# Mutating a minibinder against a beta-galactosidase C-terminal domain-containing protein

The target is a beta-galactosidase C-terminal domain-containing protein.

Target sequence: MPDTSNLFHVSSVLNRQSIAQHGLDWTRMGAARGIAGSRRPEVEGIFVCRGEEEVGFFLQINNTGGPVDIWSVDGVDEGSLLDNGSGLVYLPGRIPAAGVRLVRSDVPPQLGS

Starting binder: SKRDNPRIKLRFLKLLQEYASPEAYREFMKYFKLVVKVKMFGMVLPGLSAEESLRELRKAIERLKEIFYRNGWDKNPELKELFEKTIRILEQ

Co-folded model of the target and the binder:
């Protein structure tokens, strides 16, 4: 049975089709703004949220300009995650489509909540 | 620890959102997001140099402090403690 982890990824809805088709691959996601609002990848890898608390932080600081999706990710060893220098962690690789599942869609920016 | 950075900030933001008026929270979050972009993600702001971006970061942090104390949010001791921890992390 697949190992269900408490790991997540938050990404623009503009990446939904690509993620569903190809999984999480930072080289395919450059057409949409990253979570911090950059049109270039913020890291060479995939930001990973460890538990719902870190998801909540990414939802609060969403700078993509629009709604985001929350994906659960599987098959990722937490020990392989790298720190970006500010306490945010990322996987310096890709996660295949079989290892991702859309768990919440179209979450609006949190401004004015 | 670095694992605690987003947890402390999230705890602060959740309490602030519960305590503050929506309008004041929205104003605070405008500057908070800029600080996150430059400080936590290392972004250079559009049309600015890295040095200019760091100056805007410092200004935004000062705006966060102004908004926080102007609204009297420091009267809530939990909120004050979390804000001070958050600012300390962001100013490193």
């Amino acid at each position: 049975m697949p190992d269900t982890s408490n790991l997540f990824h938050v990404s623009s809805v503009l990446n939904r089709q690509s993620i569903a088709q190809h999984g999480l691959d930072w080289t395919r996601m450059g057409a949409a703004r990253g979570i911090a609002g950059s049109r270039r990848p913020e890291v060479e890898g995939i930001f990973v949220c460890r538990g719902e608390e870190e998801v909540g932080f990414f939802l609060q600081i969403n700078n993509t300009g629009g709604p985001v999706d929350i994906w659960s990710v599987d098959g990722v060893d937490e020990g392989s995650l790298l720190d970006n220098g500010s306490g945010l962690v990322y996987l310096p690789g890709r996660i295949p489509a079989a290892g991702v599942r859309l768990v919440r869609s179209d979450v609006p920016p949190q401004l004015g909540s | 620890s670095k694992r605690d950075n987003p947890r402390i900030k999230l705890r602060f933001l959740k309490l602030l959102q519960e305590y503050a008026s929506p309008e004041a929270y929205r104003e605070f979050m405008k500057y908070f997001k800029l600080v996150v972009k430059v400080k936590m993600f290392g972004m250079v702001l559009p049309g600015l140099s890295a040095e200019e971006s760091l100056r805007e970061l410092r200004k935004a942090i000062e705006r966060l402090k102004e908004i926080f104390y102007r609204n009297g949010w420091d009267k809530n001791p939990e909120l004050k403690e979390l804000f001070e921890k958050t600012i300390r992390i962001l100013e490193q």

All structures here are computer models, and every effect on binding is predicted from them rather than measured.

## K33R

Lys33, in the binder's second helix, rests against target Ile61 and hydrogen-bonds to the Asn62 backbone. With arginine there, the mutant ranks level with the baseline, the best design so far, and is set aside. Arginine bonds instead to the target backbone at Gln60 and Gly112 and touches Ser113, apparently an even trade.

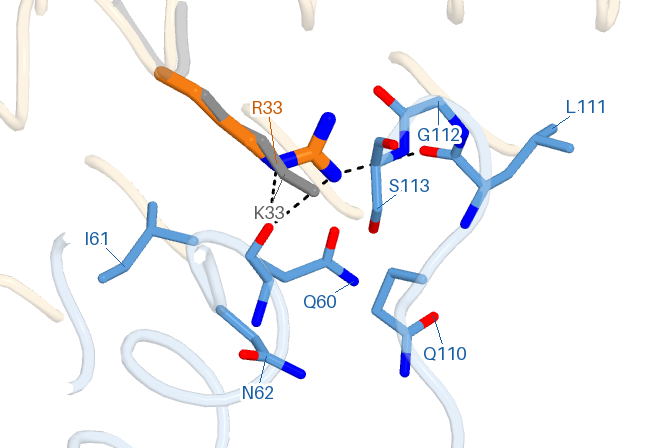
K33R near Gln60, Ile61, Asn62 and Gly112, with the old side chain gray, the new one orange and target residues blue. These views use one predicted model apiece and draw its polar contacts as dashes; the discussion ignores those that don't recur across predictions.

## Y25M

Methionine replaces Tyr25, a second-helix residue that hydrogen-bonds to target Gln60. Computed binding holds steady, so tyrosine stays. Methionine lies against target Leu111, and this nonpolar contact may offset the lost bond.

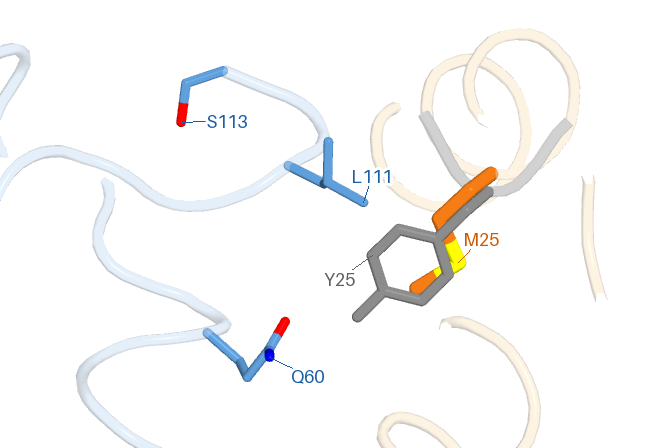
Y25M beside target Gln60, Leu111 and Ser113.

## M40I

Met40, late in the second helix, touches target Phe57, Ser86 and Leu88, and its backbone bonds to Asn84. The isoleucine mutant ranks higher and becomes the baseline. It keeps all these contacts except Phe57; elsewhere, binder Leu10 gains target Gln60 and binder Met43 leaves target Ala36. A branched, less flexible side chain may cost less to hold in place.

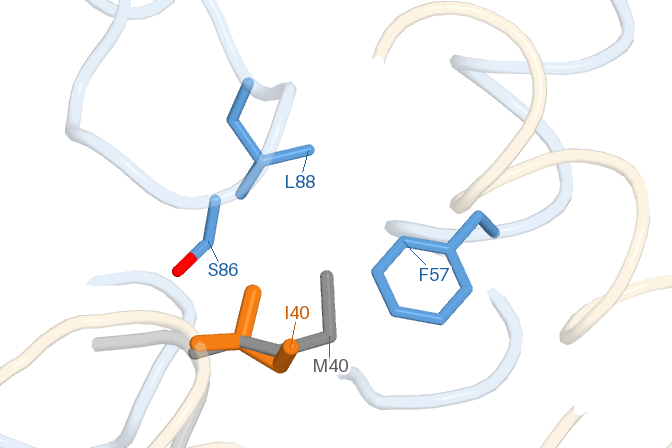
M40I among target Phe57, Ser86 and Leu88.

## L10R

In the first helix, Leu10 lies across target Glu53, Gly56, Phe57 and Gln60. When it becomes arginine, computed binding goes down, and the mutation is dropped. Arginine hydrogen-bonds to Gln60 but loses Glu53, while binder Arg7, Tyr25 and Phe32 also lose contacts. A charged group probably fits poorly in this closely packed spot.

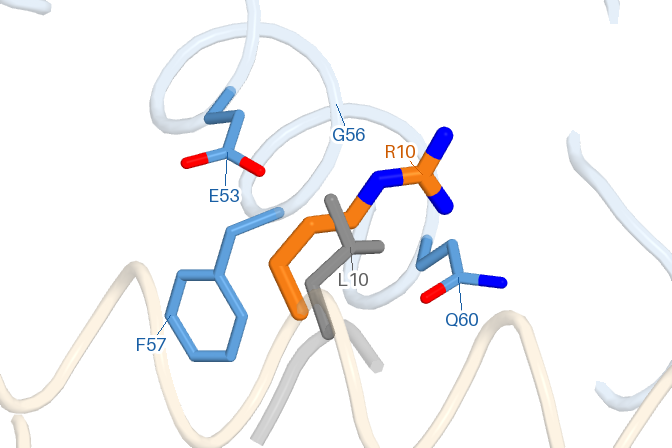
L10R against target Glu53, Gly56, Phe57 and Gln60.

## F41K

Lysine replaces Phe41, whose ring extends from the second helix among target Ile35, Ala36, Glu42, Phe47, Ile61 and Leu88. The mutant ranks far lower and is discarded. Its placement on the target is too uncertain to describe new contacts, but this largely hydrophobic pocket likely favors a ring over a buried charge.

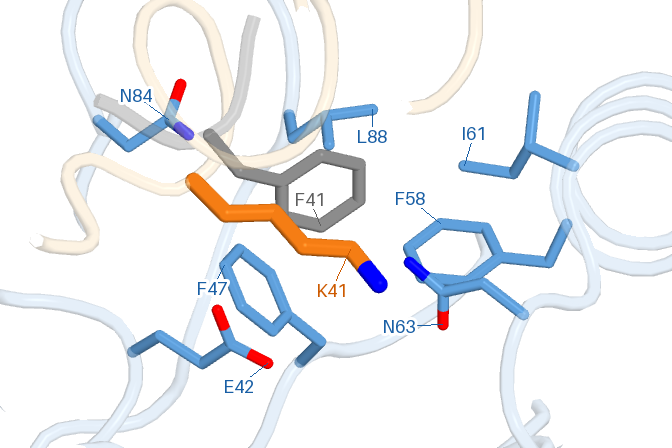
F41K with target Glu42, Phe47, Phe58, Ile61 and Leu88.

## M43G

Met43, in the loop after the second helix, touches target Glu42. With glycine in its place, computed binding goes up sharply, and M43G joins M40I in the baseline. Glycine makes no lasting contact itself, but binder Lys37 now meets target Ala36 and Ser38, and binder Arg11 forms a salt bridge with target Glu53. Less bulk or a freer backbone may let the helices settle more favorably.

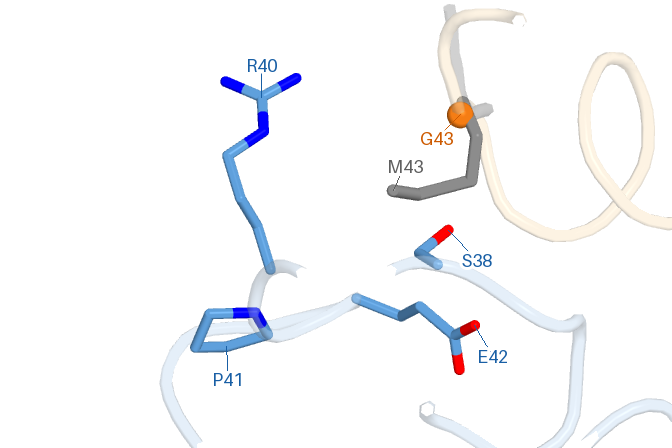
M43G near target Ser38, Arg40, Pro41 and Glu42.

## M29S

This mutation puts serine at Met29, a second-helix residue touching target Gly112. It ranks lower, so methionine remains. Serine only grazes target Gly112 and Ser113. Binder Arg11 loses its salt bridge, and binder Lys33 parts from target Ile61 and Ser113. So small a side chain may give its neighbors too little support.

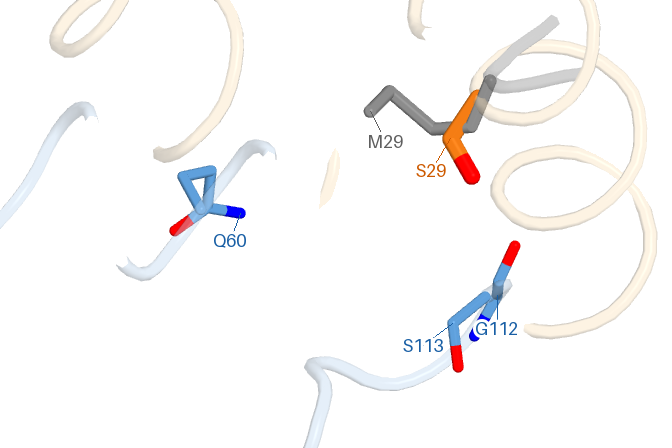
M29S beside target Gln60, Gly112 and Ser113.

## V36Y

Val36, on the second helix against target Ile61, becomes tyrosine. Computed binding goes down, and valine is retained. The ring reaches both Phe57 and Ile61 of the target, yet binder Arg3 leaves target Arg50 and binder Arg11 loses its salt bridge. The added bulk may shift the binder at a cost elsewhere.

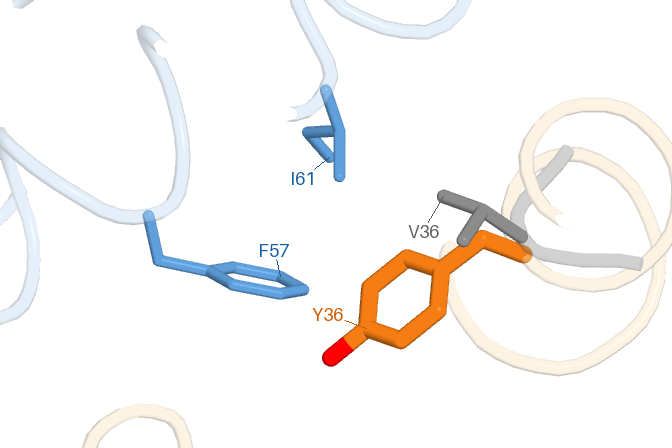
V36Y against target Phe57 and Ile61.

## K33R with M40I and M43G

Arginine again replaces binder Lys33, which now touches target Ile61, Asn63 and Ser113 and hydrogen-bonds to Ser113 and the backbones of Asn62 and Gly112. The ranking hardly moves, and lysine stays. Arginine keeps only the Asn63 contact, suggesting that those hydrogen bonds add little overall.

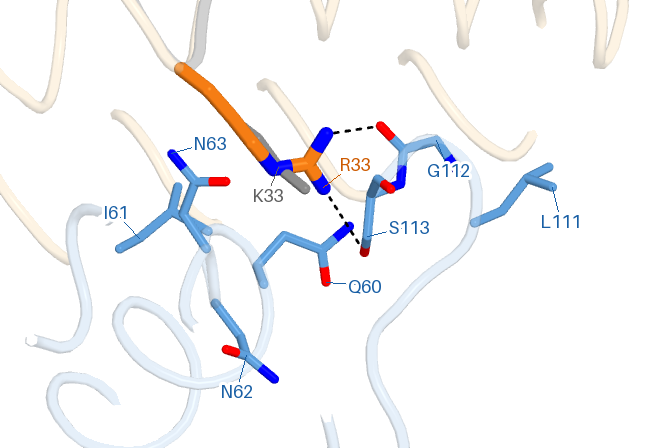
K33R near target Ile61, Asn62, Asn63, Gly112 and Ser113.

## K9M

Lys9, in the first helix, leans on target Phe57. Changing it to methionine sends computed binding up, and the mutation is carried forward. Methionine meets the same ring, as does binder Val36 now. Binder Asn5 gains a bond to the target's Ser86 backbone, and binder Pro6 reaches target Glu54. An uncharged side chain of similar reach probably suits the aromatic surface better.

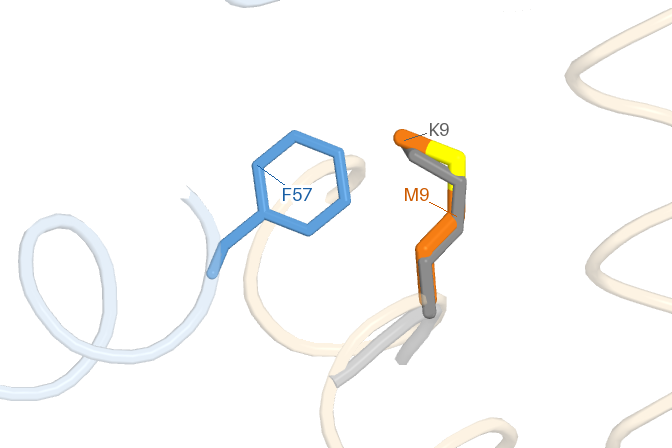
K9M against target Phe57.

## R3Y

Arg3, in the binder's opening loop, forms a salt bridge with target Glu78 but also touches the target's positively charged Arg50. The tyrosine mutant ties with the baseline and is not kept. Tyrosine still contacts Arg50, so relief from repulsion may balance the missing salt bridge.

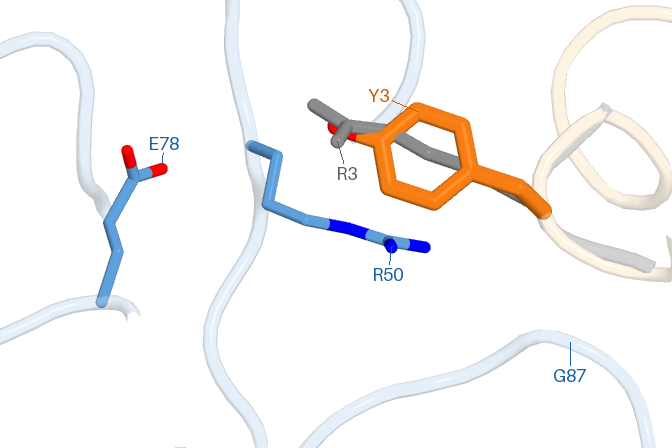
R3Y with target Arg50, Glu78 and Gly87.

## M29T

Binder Met29, which in this baseline only brushes target Gln60 and Ile61, becomes threonine. Computed binding is essentially unchanged, and methionine stays. Threonine has no persistent contact, so direct packing seems unnecessary here. Its extra methyl group or the changed baseline could account for the difference from serine; the contacts do not settle this.

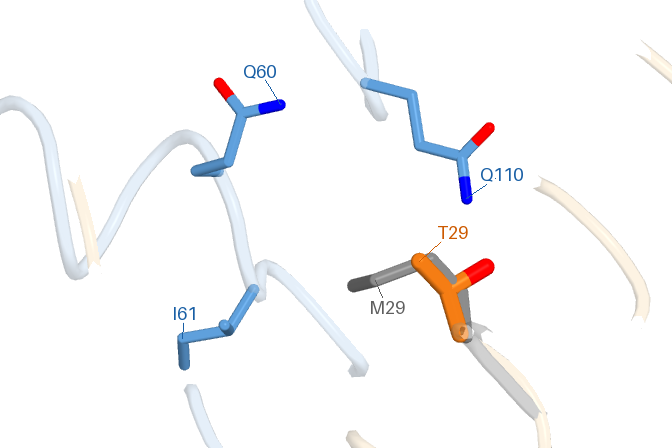
M29T near target Gln60, Ile61 and Gln110.

## K33T

Threonine takes the place of binder Lys33, currently touching target Ile61 and Asn63 and bonding to Ser113 and the Asn62 backbone. The mutant ranks about the same and is set aside. Threonine only skims Ile61 and Asn63, and binder Arg26 and Val36 lose contact with target Gly112 and Ile61, respectively. Length and charge both appear dispensable here.

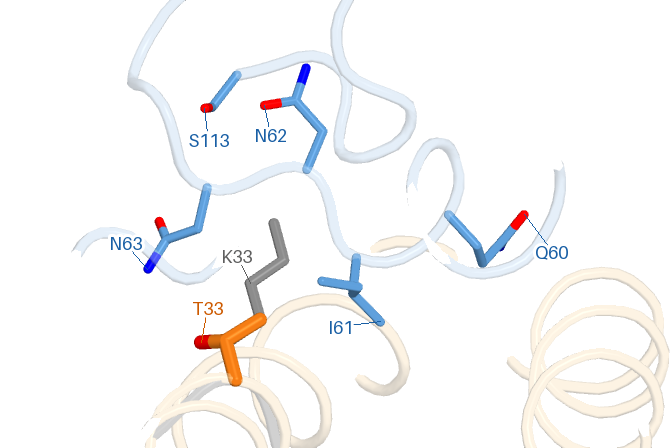
K33T beside target Ile61, Asn62, Asn63 and Ser113.

## L10F

Binder Leu10, still spanning target Glu53, Gly56, Phe57 and Gln60, becomes phenylalanine. Computed binding stays level, leaving leucine in place. The ring covers the same residues, while binder Arg3 gains contacts and binder Leu13, Lys14 and Lys33 lose some. Taken with L10R, this suggests that nonpolar character matters more than exact shape.

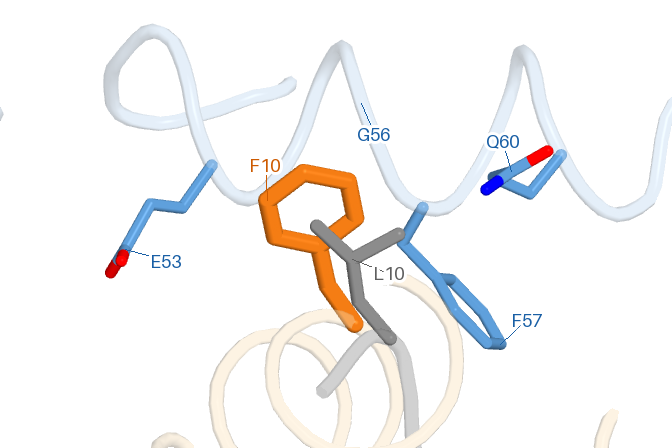
L10F against target Glu53, Gly56, Phe57 and Gln60.

## K37A

Lys37, on the second helix, lies along target Ala36 and Gly37. Trimming it to alanine makes no clear difference to the ranking, and the baseline stands. Alanine still reaches Ala36, so the long, charged side chain probably contributes little.

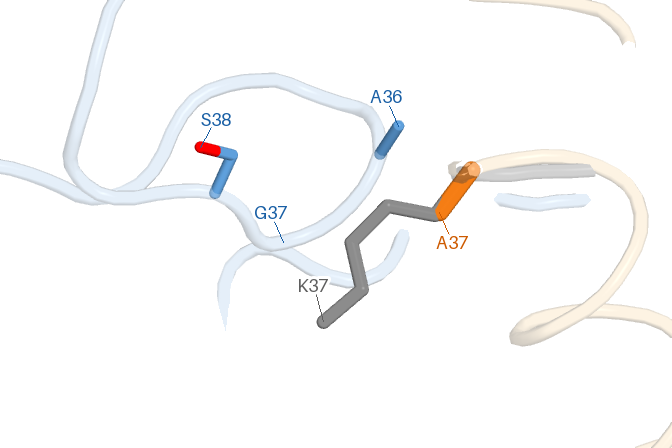
K37A beside target Ala36, Gly37 and Ser38.

## R11A

Alanine replaces Arg11, the first-helix residue forming a salt bridge with target Glu53. Computed binding is much the same, and arginine is retained. Alanine has no stable partner, and binder Lys14 slips off target Gln60. The bridge may be worth little because water competes for both charges; its loss alone is unlikely to explain M29S or V36Y.

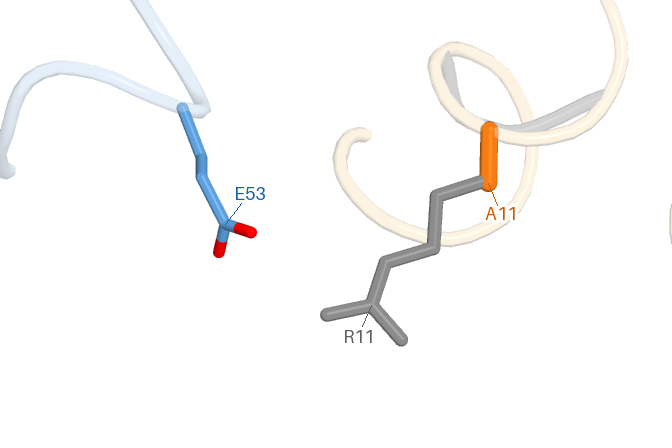
R11A near target Glu53.

## R7K

Arg7, in the first helix, rests on target Glu53. The lysine mutant ranks alongside the baseline and is not adopted. Lysine keeps the contact and adds a salt bridge, another hint that pairing charges with Glu53 brings little.

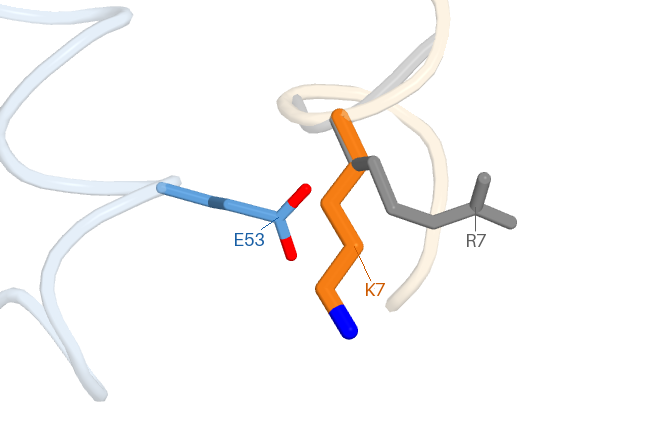
R7K beside target Glu53.

## R7Y

The same binder Arg7, touching target Glu53, now becomes tyrosine. Computed binding shows no real change, so arginine remains. Tyrosine lies against target Glu53 and Glu54 and bonds to the Arg50 backbone, while binder Pro6 gains target Leu88. The contacts do not explain why these additions bring no benefit.

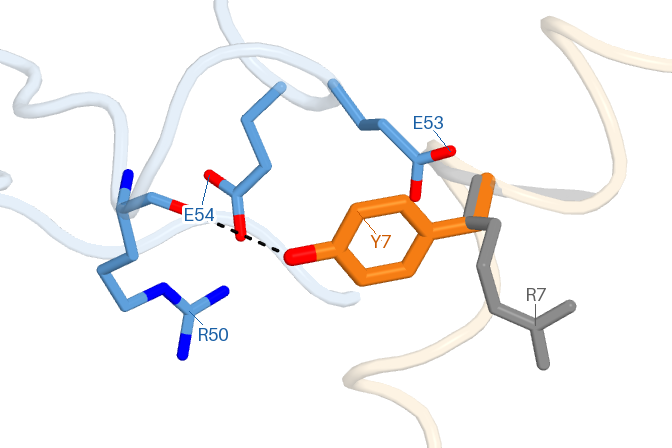
R7Y with target Arg50, Glu53 and Glu54.

## K9M, M40I and M43G together

The best design carries these three mutations and ranks far higher than the starting binder, with a confidently predicted interface.

Final binder: SKRDNPRIMLRFLKLLQEYASPEAYREFMKYFKLVVKVKIFGGVLPGLSAEESLRELRKAIERLKEIFYRNGWDKNPELKELFEKTIRILEQ

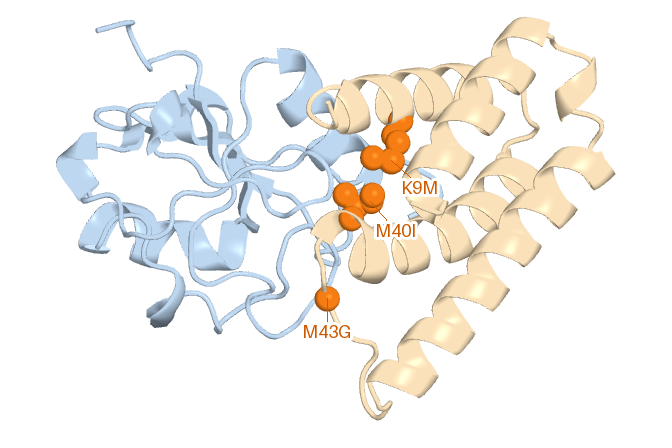
The final complex, with the target pale blue, the binder pale orange and the side chains that differ from the start as orange spheres.

## What this target wants from a binder

The predictions favor nonpolar packing around target Phe57, Ile61 and Leu88. On the binder's second helix, that means aromatic Phe41 in the pocket lined by target Ile35, Phe47, Phe58, Ile61 and Leu88, with isoleucine preferred to methionine at position 40 and compact valine to tyrosine at 36. On the first helix, it means methionine at 9 and leucine or phenylalanine at 10, both against target Phe57. In the binder's loop, glycine is strongly favored over methionine at 43, despite making no lasting contact.

The surrounding polar contacts look more forgiving: binder positions 3, 7, 11, 25, 33 and 37 accept the substitutions tried with little change in computed binding. The models argue against positive charge at binder positions 10 and 41, a bulky ring at 36 and serine at 29, and they show that an added hydrogen bond or salt bridge need not raise predicted affinity.